The target is a DUF4843 domain-containing protein from a Flavobacteriales bacterium.

Target sequence: MRTITTIGVCLGLLVLTGCYKDEVDVAALNTNPWDPDYTGPAFIEVVDERTAGPFPGGVFNQELTIKVDLNVLPVSSSITLRVVDQATGIAFDPVPQQAPGSDTFEFIHFNVTPGVETCYAIAVEVQFSTTRSETYCATP

Starting minibinder: SKRKYVREAAGKEYILEVEELPPLVKYGDINLYHLRIFEDGEEQMDRRVHITEKRLYSIIAMIFGIPN

Modelled complex:
């Protein structure tokens, strides 16, 4: 009993080394913004929103100024915004960085309907990596 | 390369000025355009927009009713 029990306890502790995977709960503590399971601070913010119009044909345009927190998302290369209409899944044209090191992007959704909400899923892309999306909803 | 489109609608004059600018970062067929829209000489839009040429013409046709 004593010797077998002692070995069993030690083996149980070795098996429990997998249980110490508290460090493996990386999704709950994920501070890597390039990880799709990122749980840290928001790094995409819409800092200005304007509805322009009406123009001929009854056209209105929704203008967004989007800021990326480069302190949270440090990059060594140019970045591009990817914007998707959440309701339709249709992607807008990518928004390349306008100047080296710029944290500010101008986005226009042409021909919006006043009073109809659009929710934008906004993500940052570098060469082969894309952040998780941040959602912003606007009603023109 | 500058283009200008003029339309009268609802008793007002609308002018669209389109200037293609060199992009800082080349991204496929995305171009950079400086778009300015005036209503009776009052500026209503002044933005630098990254879009394809196809989408630019679609927007021009939608607002100004002309194929380009």
């Amino acid at each position: 009993m004593r010797t077998i029990t002692t070995i069993g306890v030690c083996l149980g502790l070795l098996v429990l080394t997998g249980c110490y995977k508290d460090e493996v709960d990386v999704a709950a503590l994920n501070t890597n913004p390039w990880d799709p399971d990122y749980t840290g601070p928001a790094f995409i913010e819409v800092v200005d929103e304007r509805t322009a119009g009406p123009f001929p044909g009854g056209v209105f345009n929704q203008e967004l100024t989007i800021k990326v927190d480069l302190n949270v998302l440090p990059v060594s290369s140019s970045i591009t915004l990817r914007v998707v209409d959440q309701a339709t899944g249709i992607a807008f044209d990518p928004v390349p960085q306008q100047a080296p090191g710029s944290d500010t992007f101008e986005f226009i959704h042409f021909n919006v309907t006043p009073g109809v909400e659009t929710c934008y899923a906004i993500a940052v892309e570098v060469q082969f990596s894309t952040t998780r999306s941040e959602t912003y909803c606007a009603t023109p | 390369s500058k283009r200008k489109y003029v339309r009268e609608a609802a008793g007002k004059e609308y002018i669209l000025e389109v200037e293609e600018l060199p992009p800082l970062v080349k991204y496929g067929d995305i171009n950079l355009y400086h778009l300015r829209i005036f209503e009776d000489g009052e500026e209503q839009m002044d933005r630098r927009v990254h879009i394809t040429e196809k989408r630019l013409y679609s927007i021009i046709a939608m607002i100004f009713g002309i194929p380009n």

Every structure and outcome here comes from a model's prediction of the interface, and none is a laboratory measurement.

I63->F, in the binder's helix, ranks far worse than the starting design. I63 rests against the target's V59, and with phenylalanine there the model can no longer place the binder with confidence. A rigid aromatic ring may be too bulky for a spot that suits a branched aliphatic side chain.

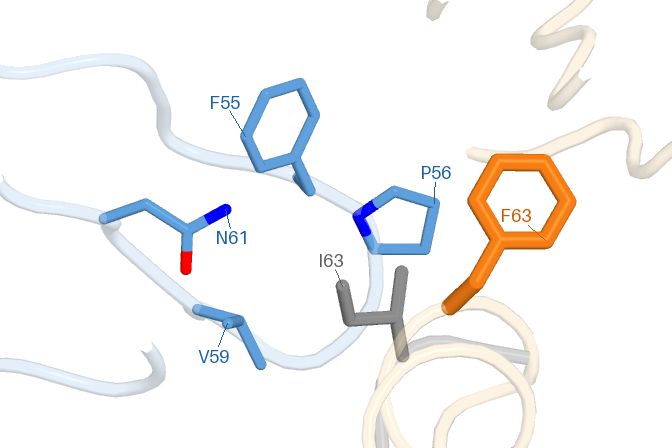
I63->F beside target residues F55, P56, V59 and N61, with the old side chain in gray, the new one in orange and the target's residues in blue. Throughout, dashed lines are the polar contacts of just the one model drawn; the text goes by what most predictions agree on, which may be fewer bonds.

With I37->Q/Q44->K, predicted affinity decreases sharply. Both original strand residues touch the target's F55, and Q44 also makes a backbone hydrogen bond to its R50. No reliable pose remains. Glutamine may cover F55 poorly, or lysine may be repelled by R50, but the two effects can't be separated.

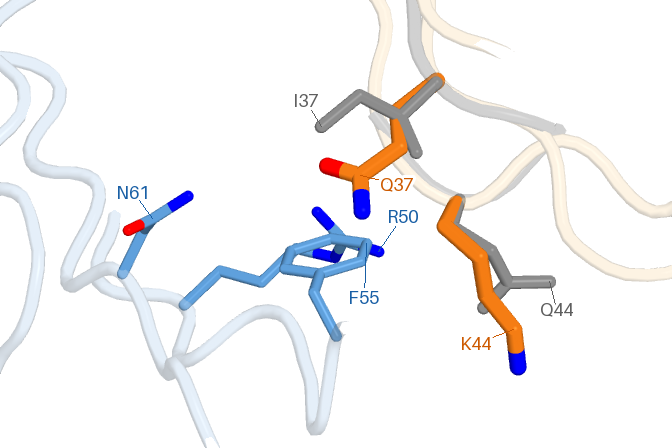
I37->Q/Q44->K, laid onto the earlier design's pose, near target residues R50, F55 and N61.

M45->N has a strongly negative predicted effect. This strand methionine only brushes the target's F55, N61, E63 and I108, yet replacing it leaves the binding mode uncertain. Such light contacts don't explain the loss, though asparagine's poor fit to strands may contribute.

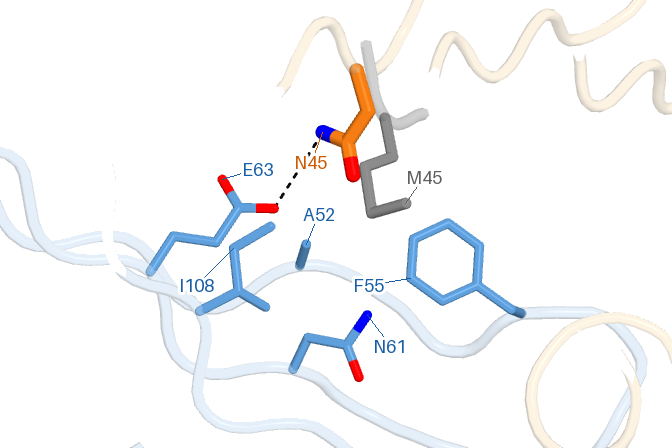
M45->N among target residues F55, N61, E63 and I108.

H50->T/R55->W is expected to be a much weaker binder. The binder's H50 lies against target loop residues P96 and Q98, while its helix residue R55 forms a salt bridge with D93. Threonine has less reach, tryptophan has no charge to offer, and either could account for the model's failure to settle on a pose.

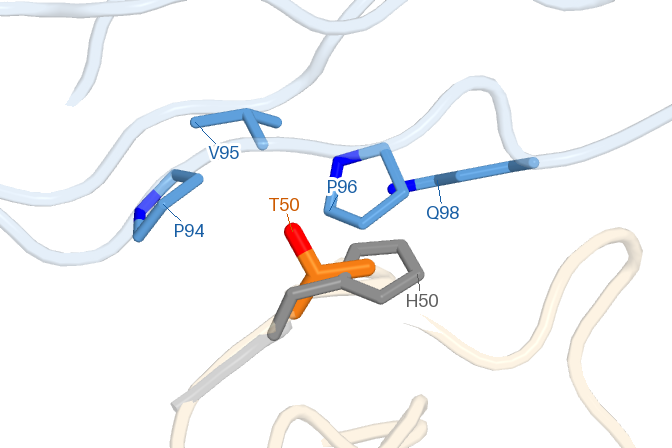
H50->T beside the target's P94, V95, P96 and Q98.

For Y27->H, predicted affinity decreases. This binder loop tyrosine packs against the target's T80, P94 and P96 and hydrogen bonds to R82 and E125. Histidine keeps the packing but loses the hydrogen bonds, which suggests that a ring is only part of the job and the far-reaching hydroxyl matters too.

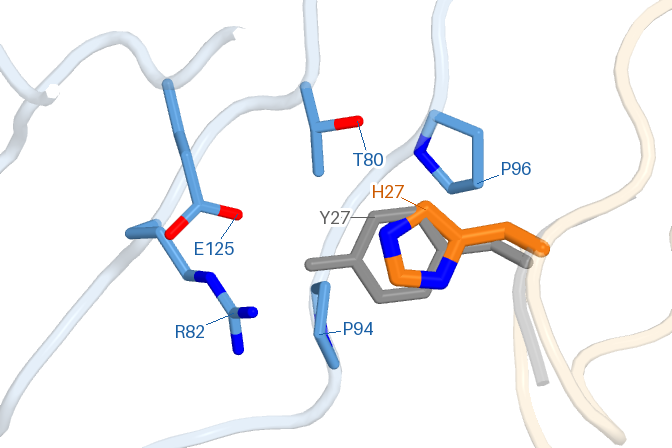
Y27->H with target residues T80, R82, P94, P96 and E125.

R47->E/R48->Q ranks much worse. On the binder's fourth strand, R47 leans on the target's I108 and forms a salt bridge with E63, despite the like charge of R50 nearby. R48 only grazes Q98 and E106. The mutant has no dependable pose, plausibly because glutamate turns attraction to E63 into repulsion, although the second mutation may share the blame.

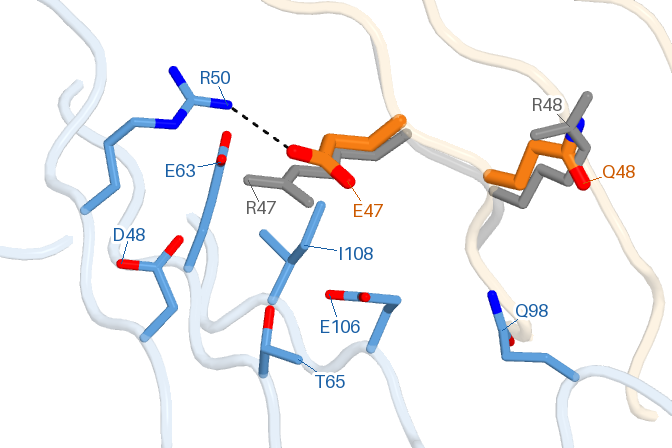
R47->E/R48->Q near the target's R50, E63, Q98, E106 and I108.

Y14->M/I30->N/H50->L brings a steep decrease in predicted affinity, and the complex becomes uncertain. Each original residue touches a target proline: Y14 meets P56 along with F55, I30 meets P94, and H50 meets P96 along with Q98. Prolines pack well against aromatic and other nonpolar groups, so losing two rings and an isoleucine may strip away useful surface.

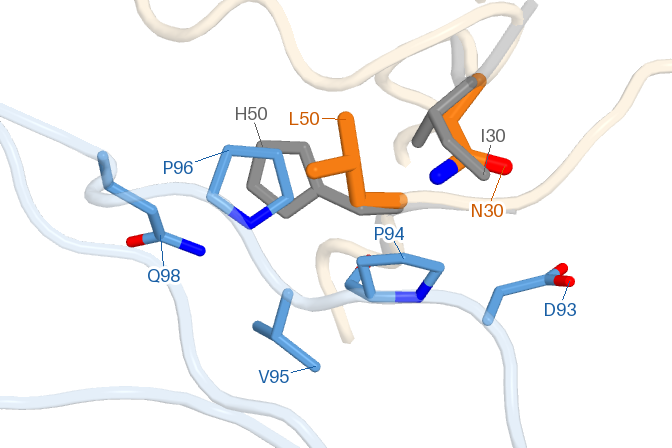
I30->N and H50->L, laid onto the earlier design's pose, beside target residues P94, P96 and Q98.

The predicted effect of A9->Q/Q44->L is negative, again without a trustworthy pose. A9, on the binder's first strand, sits against the target's P56, where glutamine may lack room. Leucine could in principle keep Q44's backbone bond to R50 and its contact with F55, so the old contacts say little about that mutation.

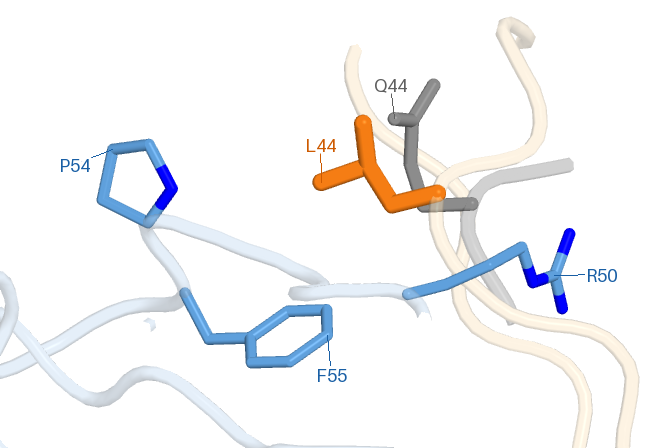
Q44->L near the target's R50, P54 and F55.

I37->V/I63->T ranks worse, and the model is unsure where the binder sits. Both mutations shorten an isoleucine, one facing the target's F55 and the other its V59, and threonine adds polarity as well. Thinner cover over this hydrophobic patch is a reasonable explanation.

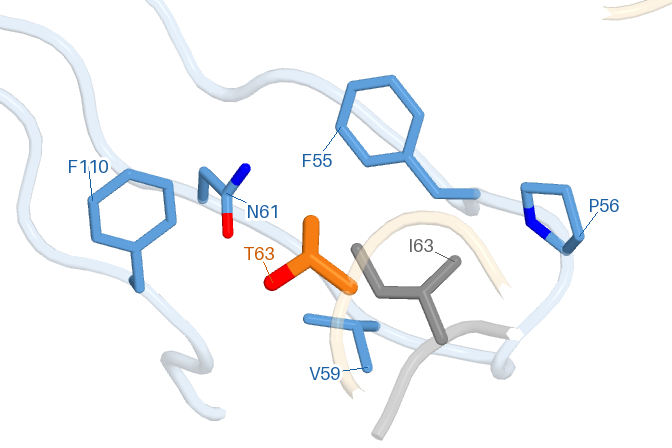
I63->T with target residues F55, P56, V59 and F110.

With L24->Y/R48->K, predicted affinity increases sharply, and this mutant replaces the starting design as the running best. In the binder's loop, Y24 keeps leucine's contacts with the target's Q98, A99 and P100 and extends to Q97. K48 packs against Q98 and makes a backbone hydrogen bond to E106, both of which arginine only grazed. The broad tyrosine ring seems well suited to lying along this target loop, but either mutation could be driving the gain.

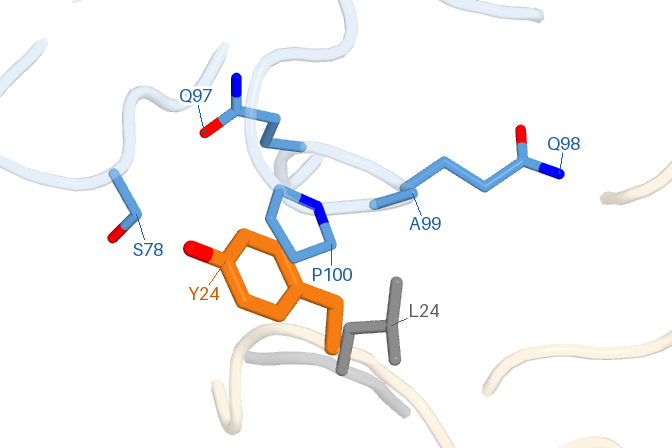
L24->Y along the target's Q97, Q98, A99 and P100.

R55->K/M62->Q is expected to be a weaker binder than the running best. Position 55 changes little, since arginine by now only skims the target's D93, as does lysine. Further along the helix, M62 packs against V59 and N111, whereas glutamine hardly reaches them. Losing methionine's flexible, nonpolar contact is the likelier cause.

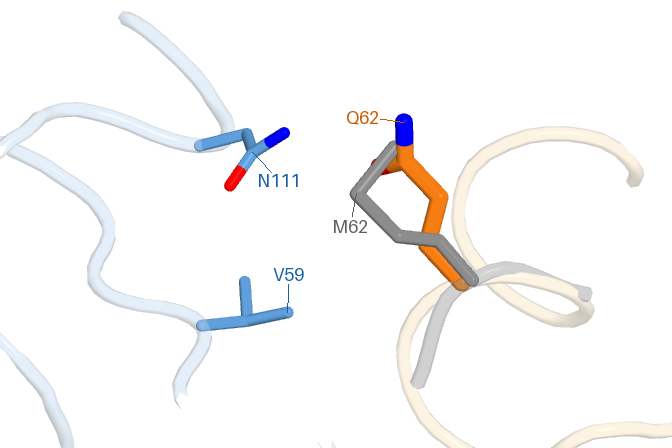
M62->Q beside target residues V59 and N111.

K4->R/Y14->W/N31->L ranks better, so all three mutations carry forward. Strand positions 4 and 31 have no lasting target contact before or after. W14 covers the target's F55 and P56 as tyrosine did, perhaps more fully with its larger ring. Elsewhere, the binder's V25 picks up Q97 and I51 picks up F110, while Q44 leaves F55. The gain can't be assigned to any one mutation.

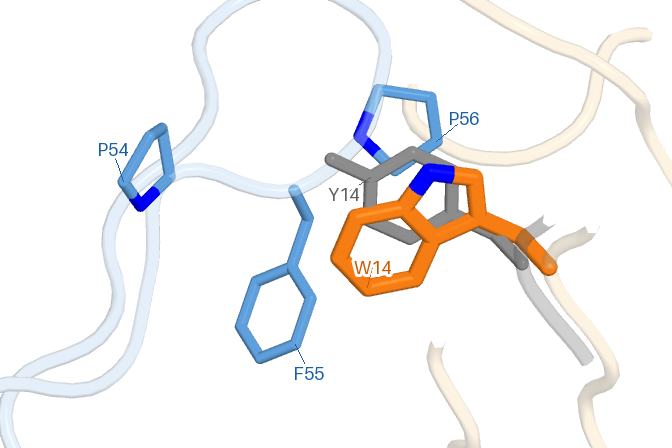
Y14->W against the target's P54, F55 and P56.

Y24->L/H50->Y sends predicted affinity steeply down. L24 makes only glancing contact with the target loop that tyrosine covered, and the binder's Y50 keeps P96 but loses Q98. V25, Y27 and K48 also give up contacts with the target's P96 to Q98, so the grip on that whole stretch appears to loosen.

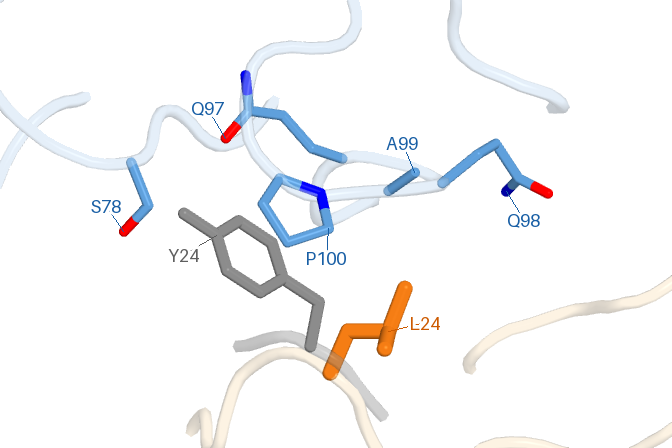
Y24->L with target residues S78, Q97, Q98, A99 and P100.

W14->Y/Y24->L has a large negative predicted effect and yields no convincing pose. It restores two starting residues, shrinking the side chains that face the target's F55 and P56 and its Q97 to P100 loop. Since K48 is still present, that lysine seems insufficient to sustain the earlier gains without the larger rings.

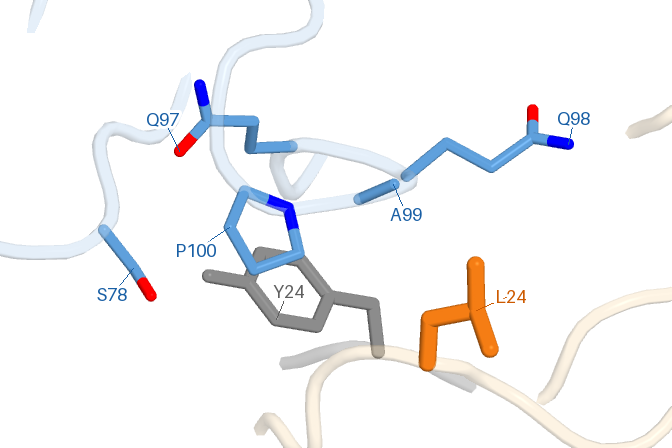
Y24->L beside the target loop from Q97 to P100.

W14->Y/Y24->L/H50->Y also ranks far worse, though here a pose is resolved. Y14 still packs against the target's F55 and P56, but L24 holds only A99 and the binder's Y50 only P96. K48 trades its backbone bond to E106 for one to Q98, and V49 leaves F110. The losses cluster around the Q98 loop, pointing more toward positions 24 and 50 than toward 14.

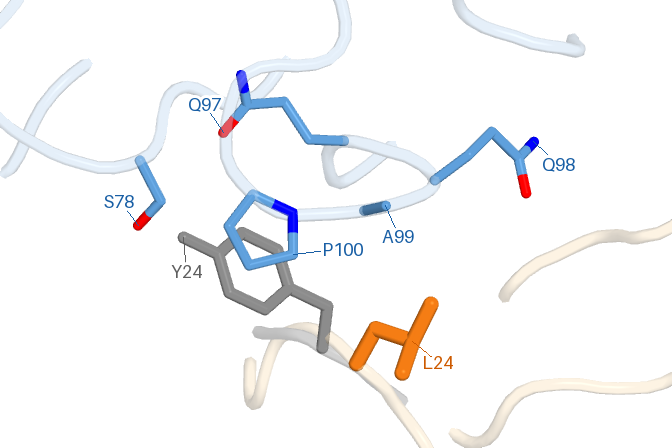
Y24->L near the target's S78, Q98, A99 and P100.

Y24->N/H50->Y is expected to be a far weaker binder. Both new residues keep their predecessors' packing partners and even hydrogen bond to the backbone of the target's Q97. However, V25 loses Q97, I30 loses P96, and K48 swaps packing on Q98 for a backbone bond. New hydrogen bonds apparently don't make up for lost packing here.

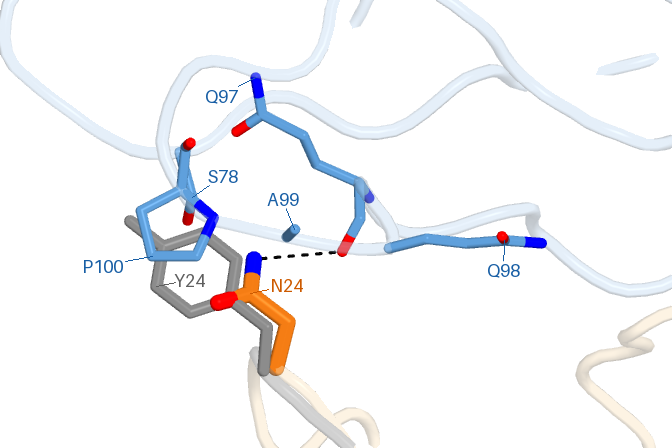
Y24->N along target residues Q97, Q98, A99 and P100.

For V25->F/Y27->W/I63->W, predicted affinity decreases greatly and the binder's placement is unclear. All three mutations add bulk where contact already exists: V25 at the target's P96 and Q97, Y27 at T80, P94 and P96, and I63 at P56 and V59. Crowding is plausible, and tryptophan also lacks the hydroxyl that Y27 can offer R82 and E125.

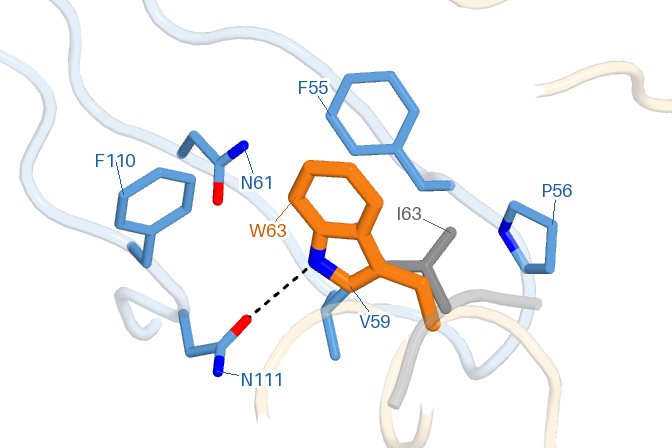
I63->W among the target's F55, P56, V59 and F110.

The predicted effect of Y24->V/M45->H is strongly negative. V24 retains the target's Q98, A99 and P100 but misses Q97. H45 engages more than methionine did, packing against A52 and F55 and hydrogen bonding to E63. Yet the backbone bonds from Q44 to R50 and from K48 to E106 disappear, suggesting that the binder's fourth strand shifts out of position.

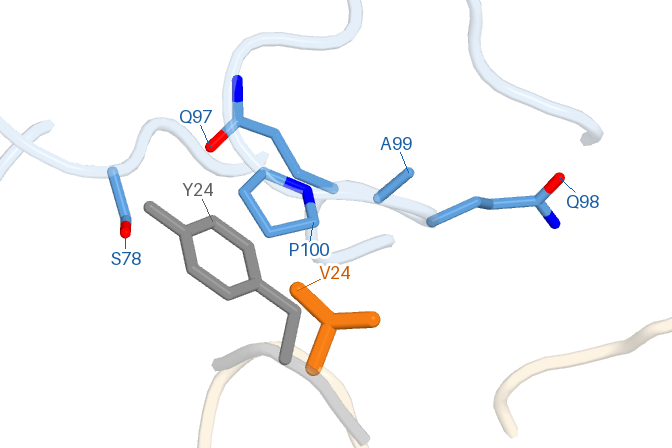
Y24->V with target residues S78, Q98, A99 and P100.

I51->V increases predicted affinity and becomes the running best. The smaller strand residue gives up the target's F110 and only brushes D93, so its own contacts don't explain the gain. The binder may instead settle differently: M62 now meets F110, I63 forms a backbone-to-backbone hydrogen bond with G57, and Y24 reaches S78. In exchange, I30 leaves P96, V49 leaves F110 and I63 leaves P56.

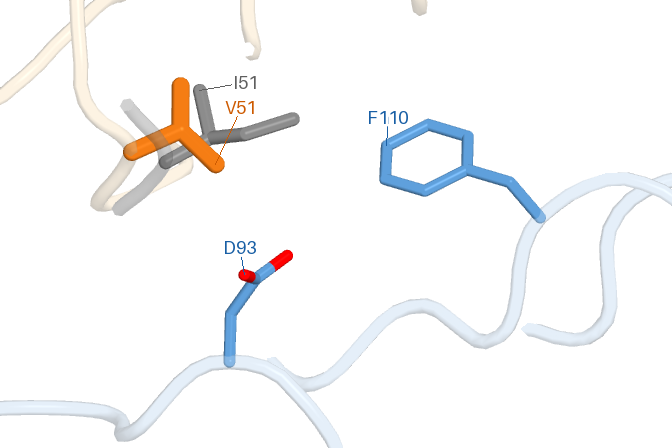
I51->V near the target's D93 and F110.

The best design overall carries K4->R/Y14->W/L24->Y/N31->L/R48->K/I51->V. It ranks far better than the start, and its interface is predicted with confidence.

Final sequence: SKRRYVREAAGKEWILEVEELPPYVKYGDILLYHLRIFEDGEEQMDRKVHVTEKRLYSIIAMIFGIPN

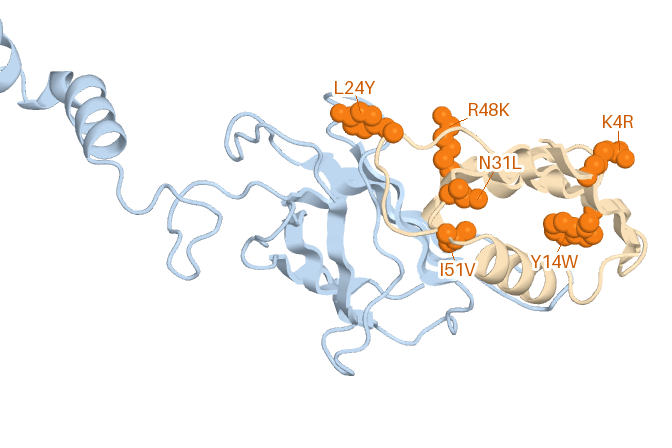
The whole final complex, with the target in pale blue, the binder in pale orange and side chains that differ from the start as orange spheres.

The predictions favor a binder that covers two proline-containing loops on this target. Along the target's P94 to P100, they favor tyrosine at binder position 24, supported by V25, I30 and H50, and tyrosine at 27, where it also hydrogen bonds to R82 and E125. Every mutant that gives up Y24 or H50 ranks far worse, though neither is ever changed alone. Around the target's F55, P56, V59 and F110, they favor a large aromatic at 14 and nonpolar side chains such as I37, M45, I59, M62 and I63.

Between these patches, the preferred design keeps a positive charge at 47 for the target's E63 and backbone hydrogen bonds from Q44 to R50 and from K48 to E106. Valine is favored over isoleucine at 51, and R55 pairs with the target's D93.

The predictions argue against aromatic bulk at 63, histidine at 27 and asparagine at 45. On the less direct evidence of combined mutations, they also disfavor smaller residues at 24, a negative charge at 47, and polar replacements for the side chains that cover the target's hydrophobic surface.